# Reshaping a Nanobody Against Na(+)-Translocating NADH-Quinone Reductase Subunit B

Our target was Na(+)-translocating NADH-quinone reductase subunit B from Alteromonadales, possibly just one domain of it: MEVTMQLSEIKLAISQQTKHPTIISYADSNHYLLGVEDLRGNFYSVRNKAGKQLSLHSIKQAEVLLKQQGIHYAMIEIQTAYDEMIGNSSASHYHYRVEF

Our starting binder was this nanobody: EVQLVESGGGLVQPGGSLRLSCAASGFTFSTYEMAWFRQAPGKEREGVSGINWNLDVTYYADSVKGRFTISSDNAKNTVYLQMNSLRPEDTAVYYCARGADGEVIVDDEGLVDYWGKGTLVTVSS

A model of the two together, with the target as the first chain:
């Protein structure tokens, strides 16, 4: 089950510092998801008006969209084939912050 | 059949303004992301601004933010780029672009399926 999140909702969602803007990068593709991740590691993806999950081809595309919302940082989460197979990342998966 | 025709380019002094137009035909205008790219001499073509109806967003490259405004007139099937406070580094050929089906372009020209011929903007110092 997944709640619809619009791009315009990200700034409010992160304002209480319990969620962070997040870009998920799949290791072996040019496939990127944009959304927010809460402190438990749950990811809430951005969807378009038709309810389709927003899928991007670069981190730069995500940065431009976030900047349009007044957001100048994001956490980058790198997913591997193993991480996808087990359904989530562990505490030791790759996370890092970018500023733009 | 799909056509994008830019107009409004020209010579302008630094600090001046120009309004570019992109008249679109042959498709349902508001169902595709529309964007402006530019290519300065000796440089790679870069994204300037875009409008995406499915995300309800307009976006801008950092270098033009606050100075350029993208807009549209859906009744005329036309996208505009209002360029204010022009600088010599804005000198370029400006291209109108339509994104491929369902794509978000944002500076990725590989996601463009139709280009206009371009209109030259020269900002003379």
């Amino acid at each position: 089950m997944e709640v619809t999140m619009q791009l315009s909702e990200i700034k409010l969602a992160i304002s209480q510092q319990t969620k962070h803007p997040t870009i998920i990068s799949y290791a072996d593709s040019n496939h990127y998801l944009l959304g927010v991740e809460d402190l438990r590691g749950n990811f809430y993806s951005v969807r378009n008006k038709a309810g389709k999950q927003l899928s991007l081809h670069s981190i730069k595309q995500a940065e431009v969209l976030l900047k349009q919302q007044g957001i100048h940082y994001a956490m980058i989460e790198i997913q591997t084939a193993y991480d996808e197979m087990i359904g989530n990342s562990s505490a030791s998966h790759y996370h890092y912050r970018v500023e733009f | 059949e799909v056509q994008l025709v830019e107009s409004g380019g020209g010579l302008v002094q630094p600090g001046g303004s120009l309004r570019l137009s992109c008249a679109a035909s042959g498709f349902t205008f508001s169902t595709y992301e529309m964007a402006w790219f530019r290519q300065a001499p000796g440089k790679e073509r870069e994204g300037v601004s875009g409008i995406n109806w499915n995300l309800d967003v307009t976006y801008y490259a950092d270098s033009v933010k606050g100075r350029f405004t993208i807009s549209s007139d859906n009744a005329k099937n036309t996208v505009y780029l209002q360029m204010n406070s022009l600088r010599p580094e804005d000198t370029a050929v400006y291209y109108c672009a339509r994104g491929a089906d369902g794509e978000v372009i944002v500076d990725d020209e590989g996601l463009v399926d139709y280009w206009g011929k371009g209109t030259l903007v020269t900002v003379s110092s």

The site combined a target loop, from V46 to H57, with a helix carrying Q61, V64, L65 and Q68, and with L7 nearby. Numbering is sequential along each chain, with no antibody scheme. Every structure and outcome you will meet came from a prediction model, and real binding may differ.

Each round made replacements in the incumbent, the best nanobody up to that point.

## CDR2 and CDR3 across the site

We began with Y59→F, in CDR2, where the tyrosine rested on target V64. Predicted binding dropped. The phenylalanine reached target L65 as well, but binder V57 left target L7, and binder D62 lost its salt bridge to target K67. Perhaps the hydroxyl had helped set the nanobody's angle.

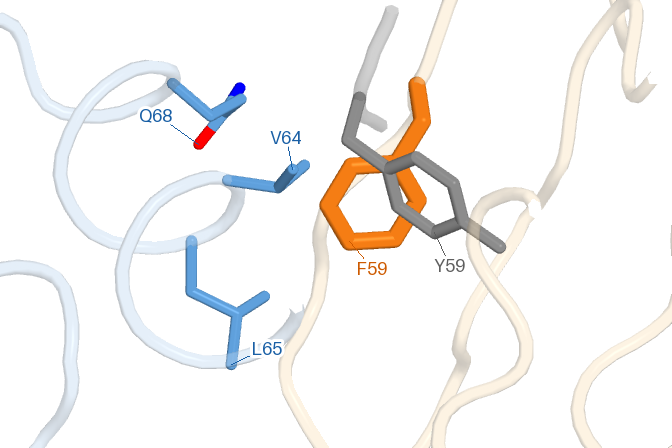
Y59→F beside target V64, L65 and Q68, with the old side chain gray, the new one orange and the target blue. Dashes in these pictures mark polar contacts in a single prediction; some don't hold up in repeat predictions, and the text doesn't count them.

Next came D56→P + V57→A + V104→E. The original residues touched target K49, L7 and Q68, and L56 and Q61, respectively. The combination strongly disfavored modelled binding, leaving no trustworthy complex. Shrinking one greasy side chain and charging another may have contributed.

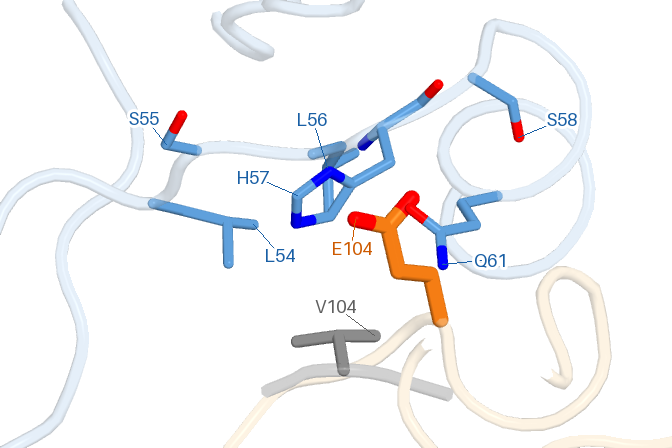
V104→E, overlaid on the incumbent's pose, near target L56, H57 and Q61.

V57→L + V104→I + V106→F enlarged three valines, which lay against target L7 and Q68, L56, and Q61 and V64, respectively. Predicted recognition was far poorer, with no reliable placement. All three stayed hydrophobic, so I suspect shape, though we cannot say at which position.

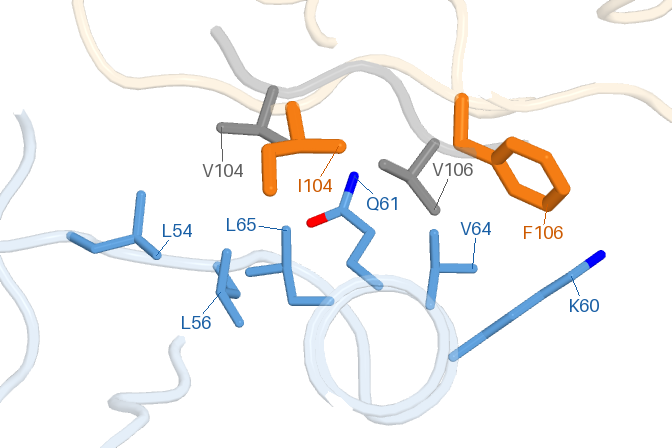
V104→I and V106→F near target L56, Q61 and V64.

N54→S changed a CDR2 residue whose backbone hydrogen-bonded to that of target K49. It was about neutral for computed binding, and the incumbent stayed. Serine kept the bond and touched target N48, suggesting that the main chain did the work.

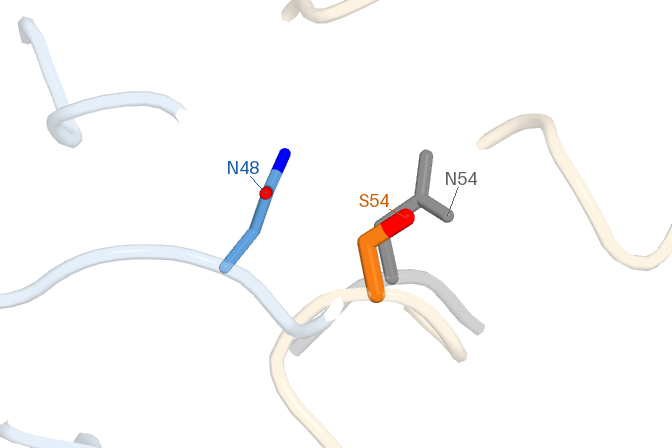
N54→S beside target N48.

Then we had D56→E + Y59→P + L111→P, at residues touching target K49, V64 and H57, respectively. Predicted binding fell sharply, and the model found no convincing arrangement. Proline restricts the backbone and removes its hydrogen-bond donor, so two together may have distorted the binding surface.

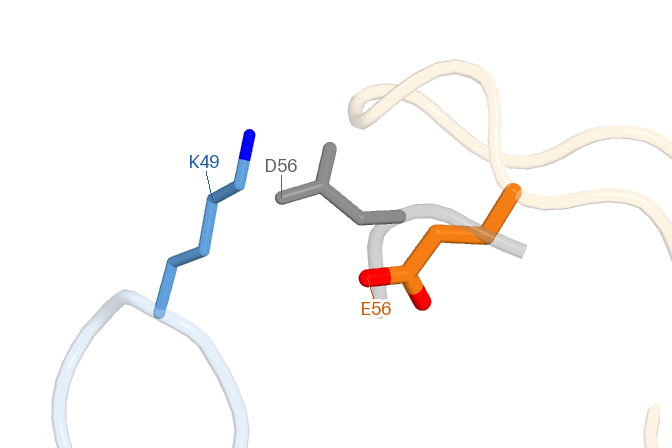
D56→E, overlaid on the incumbent's pose, beside target K49.

## The loop around target K49 and the helix around Q61

W53→F replaced a CDR2 tryptophan that only grazed target K49. This favored predicted binding and became the incumbent. The backbone at 53 now hydrogen-bonded to K49, so the smaller ring probably let the loop settle closer.

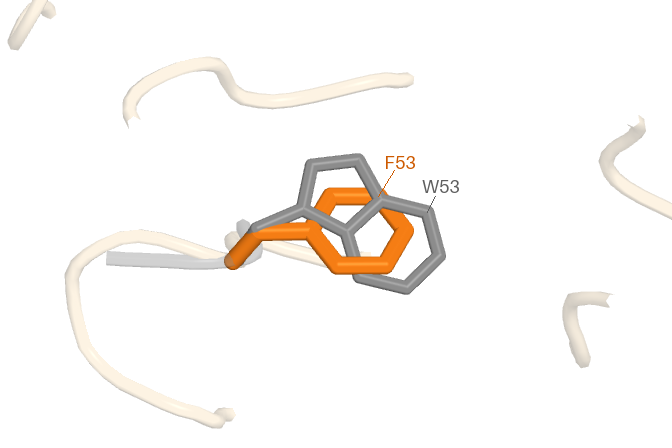
W53→F, with no target residue near enough to draw.

In CDR3 came E103→T + V104→P + V106→I. The glutamate hydrogen-bonded to target H57. V104 touched target L56 and bonded through its backbone to Q61, while V106 lay on target Q61 and V64. Modelled recognition was better, and all three were carried forward.

T103 packed against target L56 and H57 and hydrogen-bonded to Q61. P104 kept the backbone bond and reached target L65, and I106 added target K60. Elsewhere, binder N54 and D101 gained hydrogen bonds to target N48 and H57, while the backbone bonds from binder F53 and I105 disappeared. A stiffer, better-fitting loop is plausible, but no single replacement can take the credit.

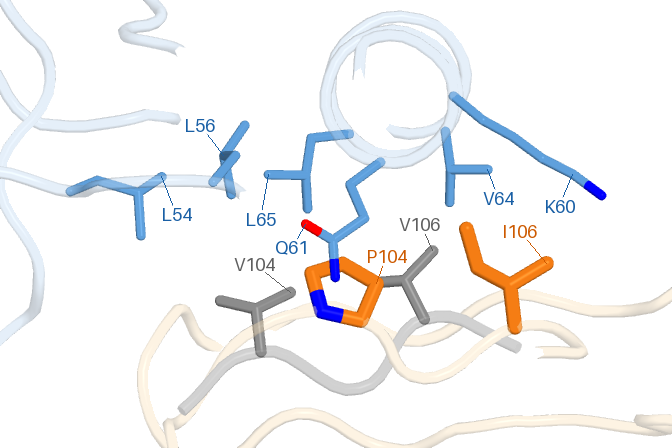
V104→P and V106→I near target L56, K60, Q61, V64 and L65.

N54→L replaced the asparagine now bonded to both target N48 and K49. It was unfavorable for predicted binding. Leucine kept the backbone bond to K49 but could not hydrogen-bond to N48 through its side chain, and binder D101 left target H57. Its nonpolar bulk may have suited this polar loop poorly.

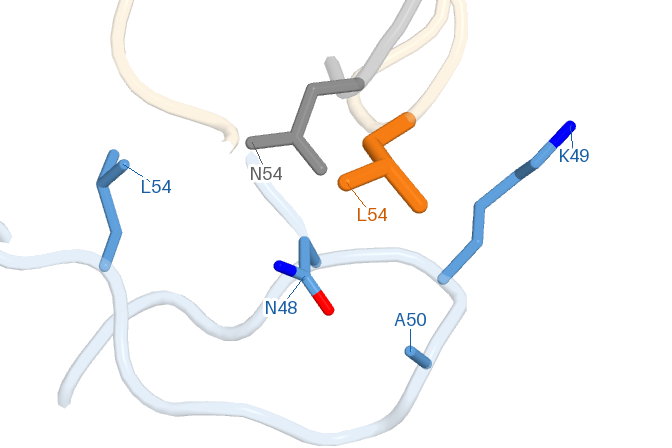
N54→L near target N48, K49 and A50.

F53→L + L55→F + D56→H came next. F53 skimmed target K49, L55 sat against target N48, L54 and L65, and D56 formed a salt bridge with K49. Computed binding dropped steeply, with no dependable pose. Losing the negative charge or crowding position 55 could have been responsible.

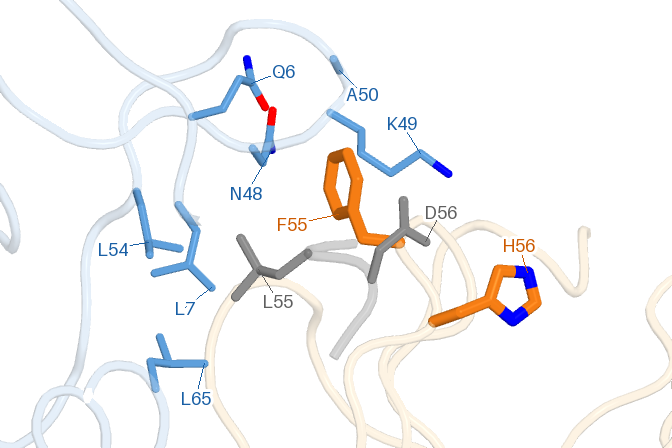
L55→F and D56→H, overlaid on the incumbent's pose, near target N48, K49, L54 and L65.

## Contacts along the helix and its flanking loop

I106→K changed the isoleucine lying on target K60, Q61 and V64. It heavily disfavored predicted binding, and no credible complex emerged. Lysine probably put a positive charge beside K60 while giving up branched, hydrophobic packing on V64.

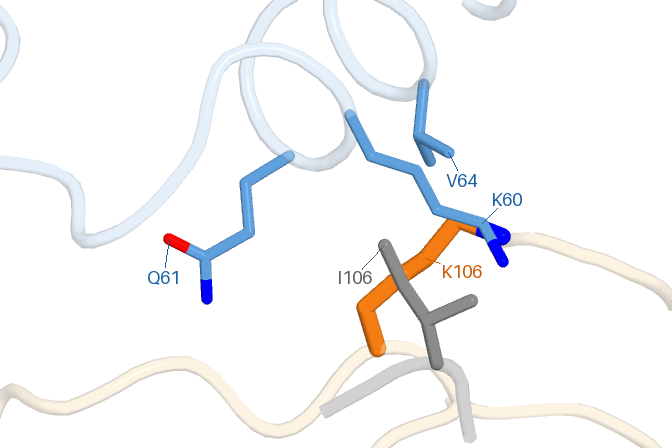
I106→K, overlaid on the incumbent's pose, near target K60, Q61 and V64.

P104→Y replaced the proline nestled against target Q61 and L65. Modelled recognition was much poorer, and the placement was uncertain. A large ring may not have fitted here, and the loop also lost proline's rigidity.

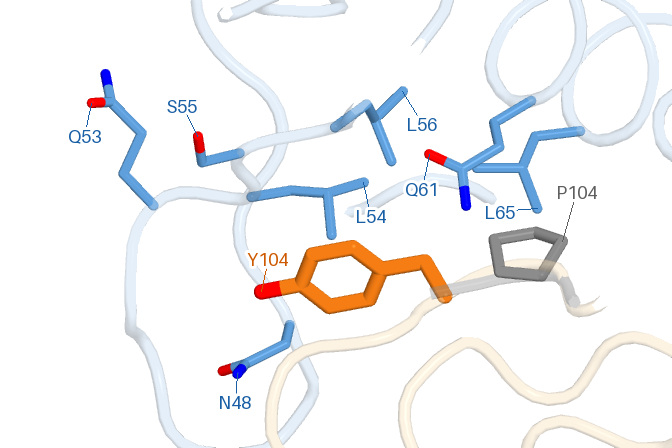
P104→Y, overlaid on the incumbent's pose, near target L54, L56, Q61 and L65.

N54→K + D56→Y + D101→N altered the residues bonded to target N48 and K49, to K49, and to H57, respectively. This was very unfavorable for predicted binding, with no reliable structure to inspect. Adding a positive charge and removing two negative ones probably suited this lysine-bearing loop badly.

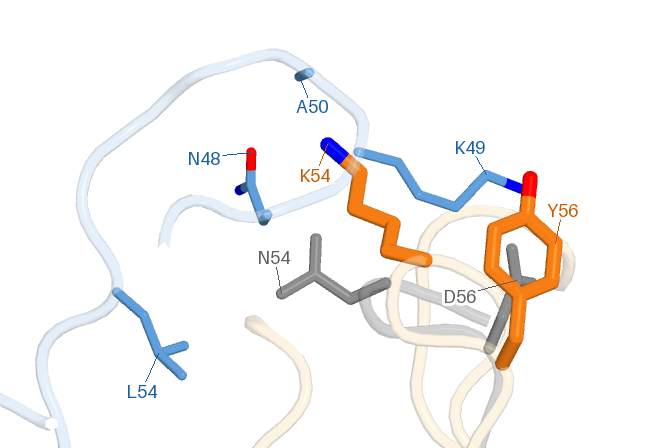
N54→K and D56→Y, overlaid on the incumbent's pose, near target N48 and K49.

Y59→F + D101→G + I106→V involved the tyrosine on target V64, the aspartate on target H57 and the isoleucine on the helix. Computed binding plunged, and the pose was unresolved. Y59→F had already been unfavorable alone, though we cannot apportion this larger loss.

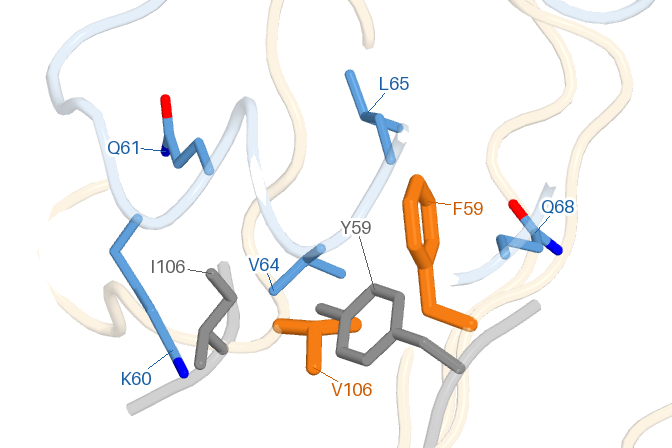
I106→V and Y59→F near target Q61, V64 and L65.

P104→H returned to the proline against target Q61 and L65. It strongly disfavored predicted binding and gave no trustworthy pose. Taken with tyrosine, this suggested that the position needed a compact side chain.

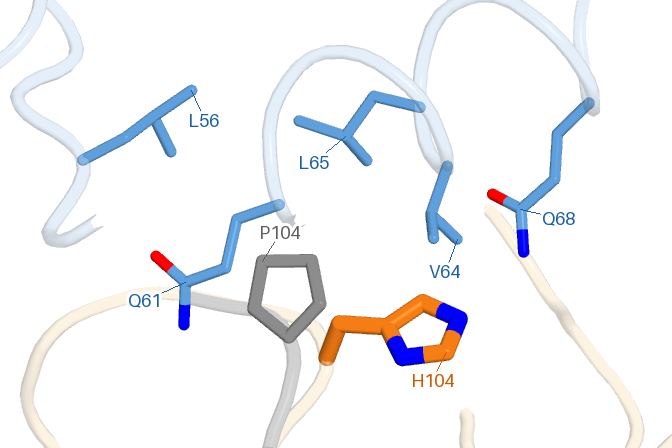
P104→H near target L56, Q61 and L65.

## Between the target's loop and helix

L55→F, this time alone, changed the leucine spanning target N48, L54 and L65. Predicted recognition was far poorer. The nanobody shifted, with the ring leaving L65 and lying along target R47, N48, K52, Q53 and L54. Binder N54 lost its backbone bond to target K49. The ring touched more residues, but apparently by pushing the loop out of register.

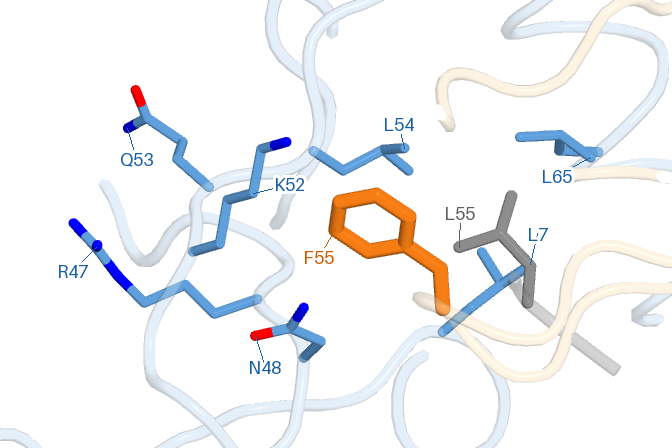
L55→F near target R47, N48, K52, L54 and L65.

L55→Q + D101→N + P104→G changed that same leucine, the aspartate on target H57 and the proline on target Q61 and L65. The set was highly unfavorable for modelled binding, and no convincing complex formed. Making 55 polar and 104 flexible may have undone both contacts with L65.

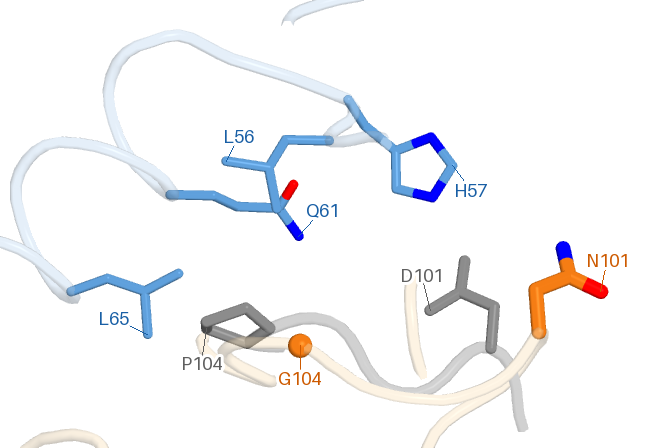
D101→N and P104→G, overlaid on the incumbent's pose, near target H57, Q61 and L65.

N54→G removed the side chain that hydrogen-bonded to target N48. Predicted binding rose, giving a new incumbent. The backbone bond to target K49 survived, and binder F53 regained its own. Binder D101 traded target H57 for a backbone bond to K52, and binder P104 reached target L54. Glycine probably eased the turn, which would fit serine being tolerated and leucine being unfavorable.

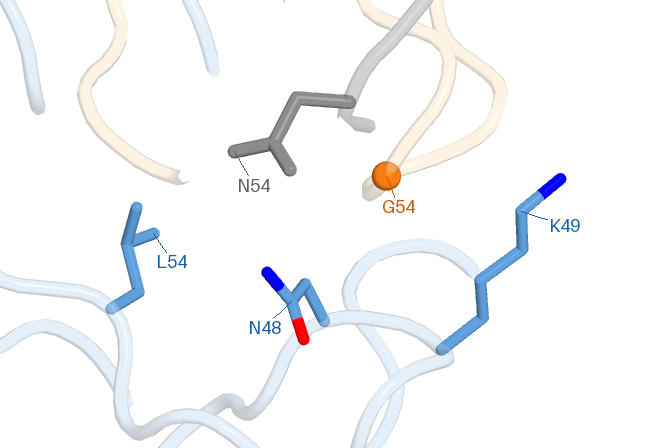
N54→G near target N48, K49 and L54.

F53→Y added a hydroxyl to the residue whose backbone bonded to target K49. It disfavored computed binding, and the incumbent stayed. That bond persisted, so the contacts did not explain the loss.

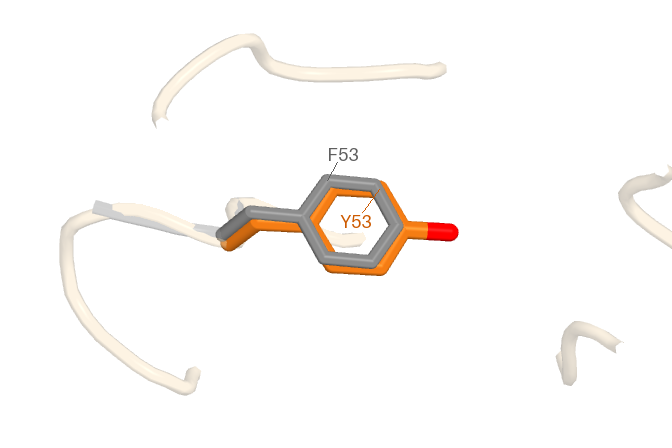
F53→Y, with no target residue near enough to draw.

## The whole interface

The best design carried W53→F + N54→G + E103→T + V104→P + V106→I. Its interface was confidently modelled, and its predicted binding was far better than at the start.

Here is its sequence: EVQLVESGGGLVQPGGSLRLSCAASGFTFSTYEMAWFRQAPGKEREGVSGINFGLDVTYYADSVKGRFTISSDNAKNTVYLQMNSLRPEDTAVYYCARGADGTPIIDDEGLVDYWGKGTLVTVSS

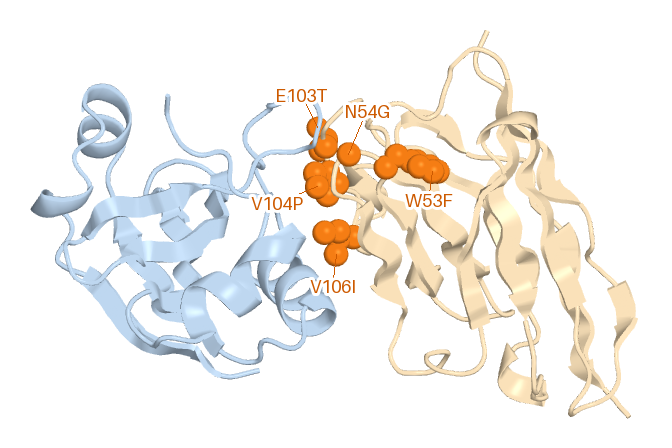
The final complex, with the target pale blue, the binder pale orange and the changed side chains as orange spheres.

So what did this target want? At its loop, the predictions favored backbone hydrogen bonds, from binder 53 and 54 to K49 and from binder 101 to K52. Phenylalanine did best at 53, and glycine at 54. Binder L55 bridged target L54 and L65, while binder V57 lay on target L7 and Q68, and binder Y59 on V64.

In CDR3, the predictions favored compact proline at 104 against target L54 and L56, and a branched hydrophobic residue at 106 against target Q61, V64 and L65. Binder I105 added a backbone bond to Q61, and binder L111 covered target H57. Threonine at 103 arrived with P104 and I106, so its own value remained unclear.

The predictions argued against aromatic rings at binder 55 or 104, leucine at 54, lysine at 106, a hydroxyl on the ring at 53, and removing the hydroxyl at 59. Overall, they favored a close backbone fit, supported by modestly sized hydrophobic side chains.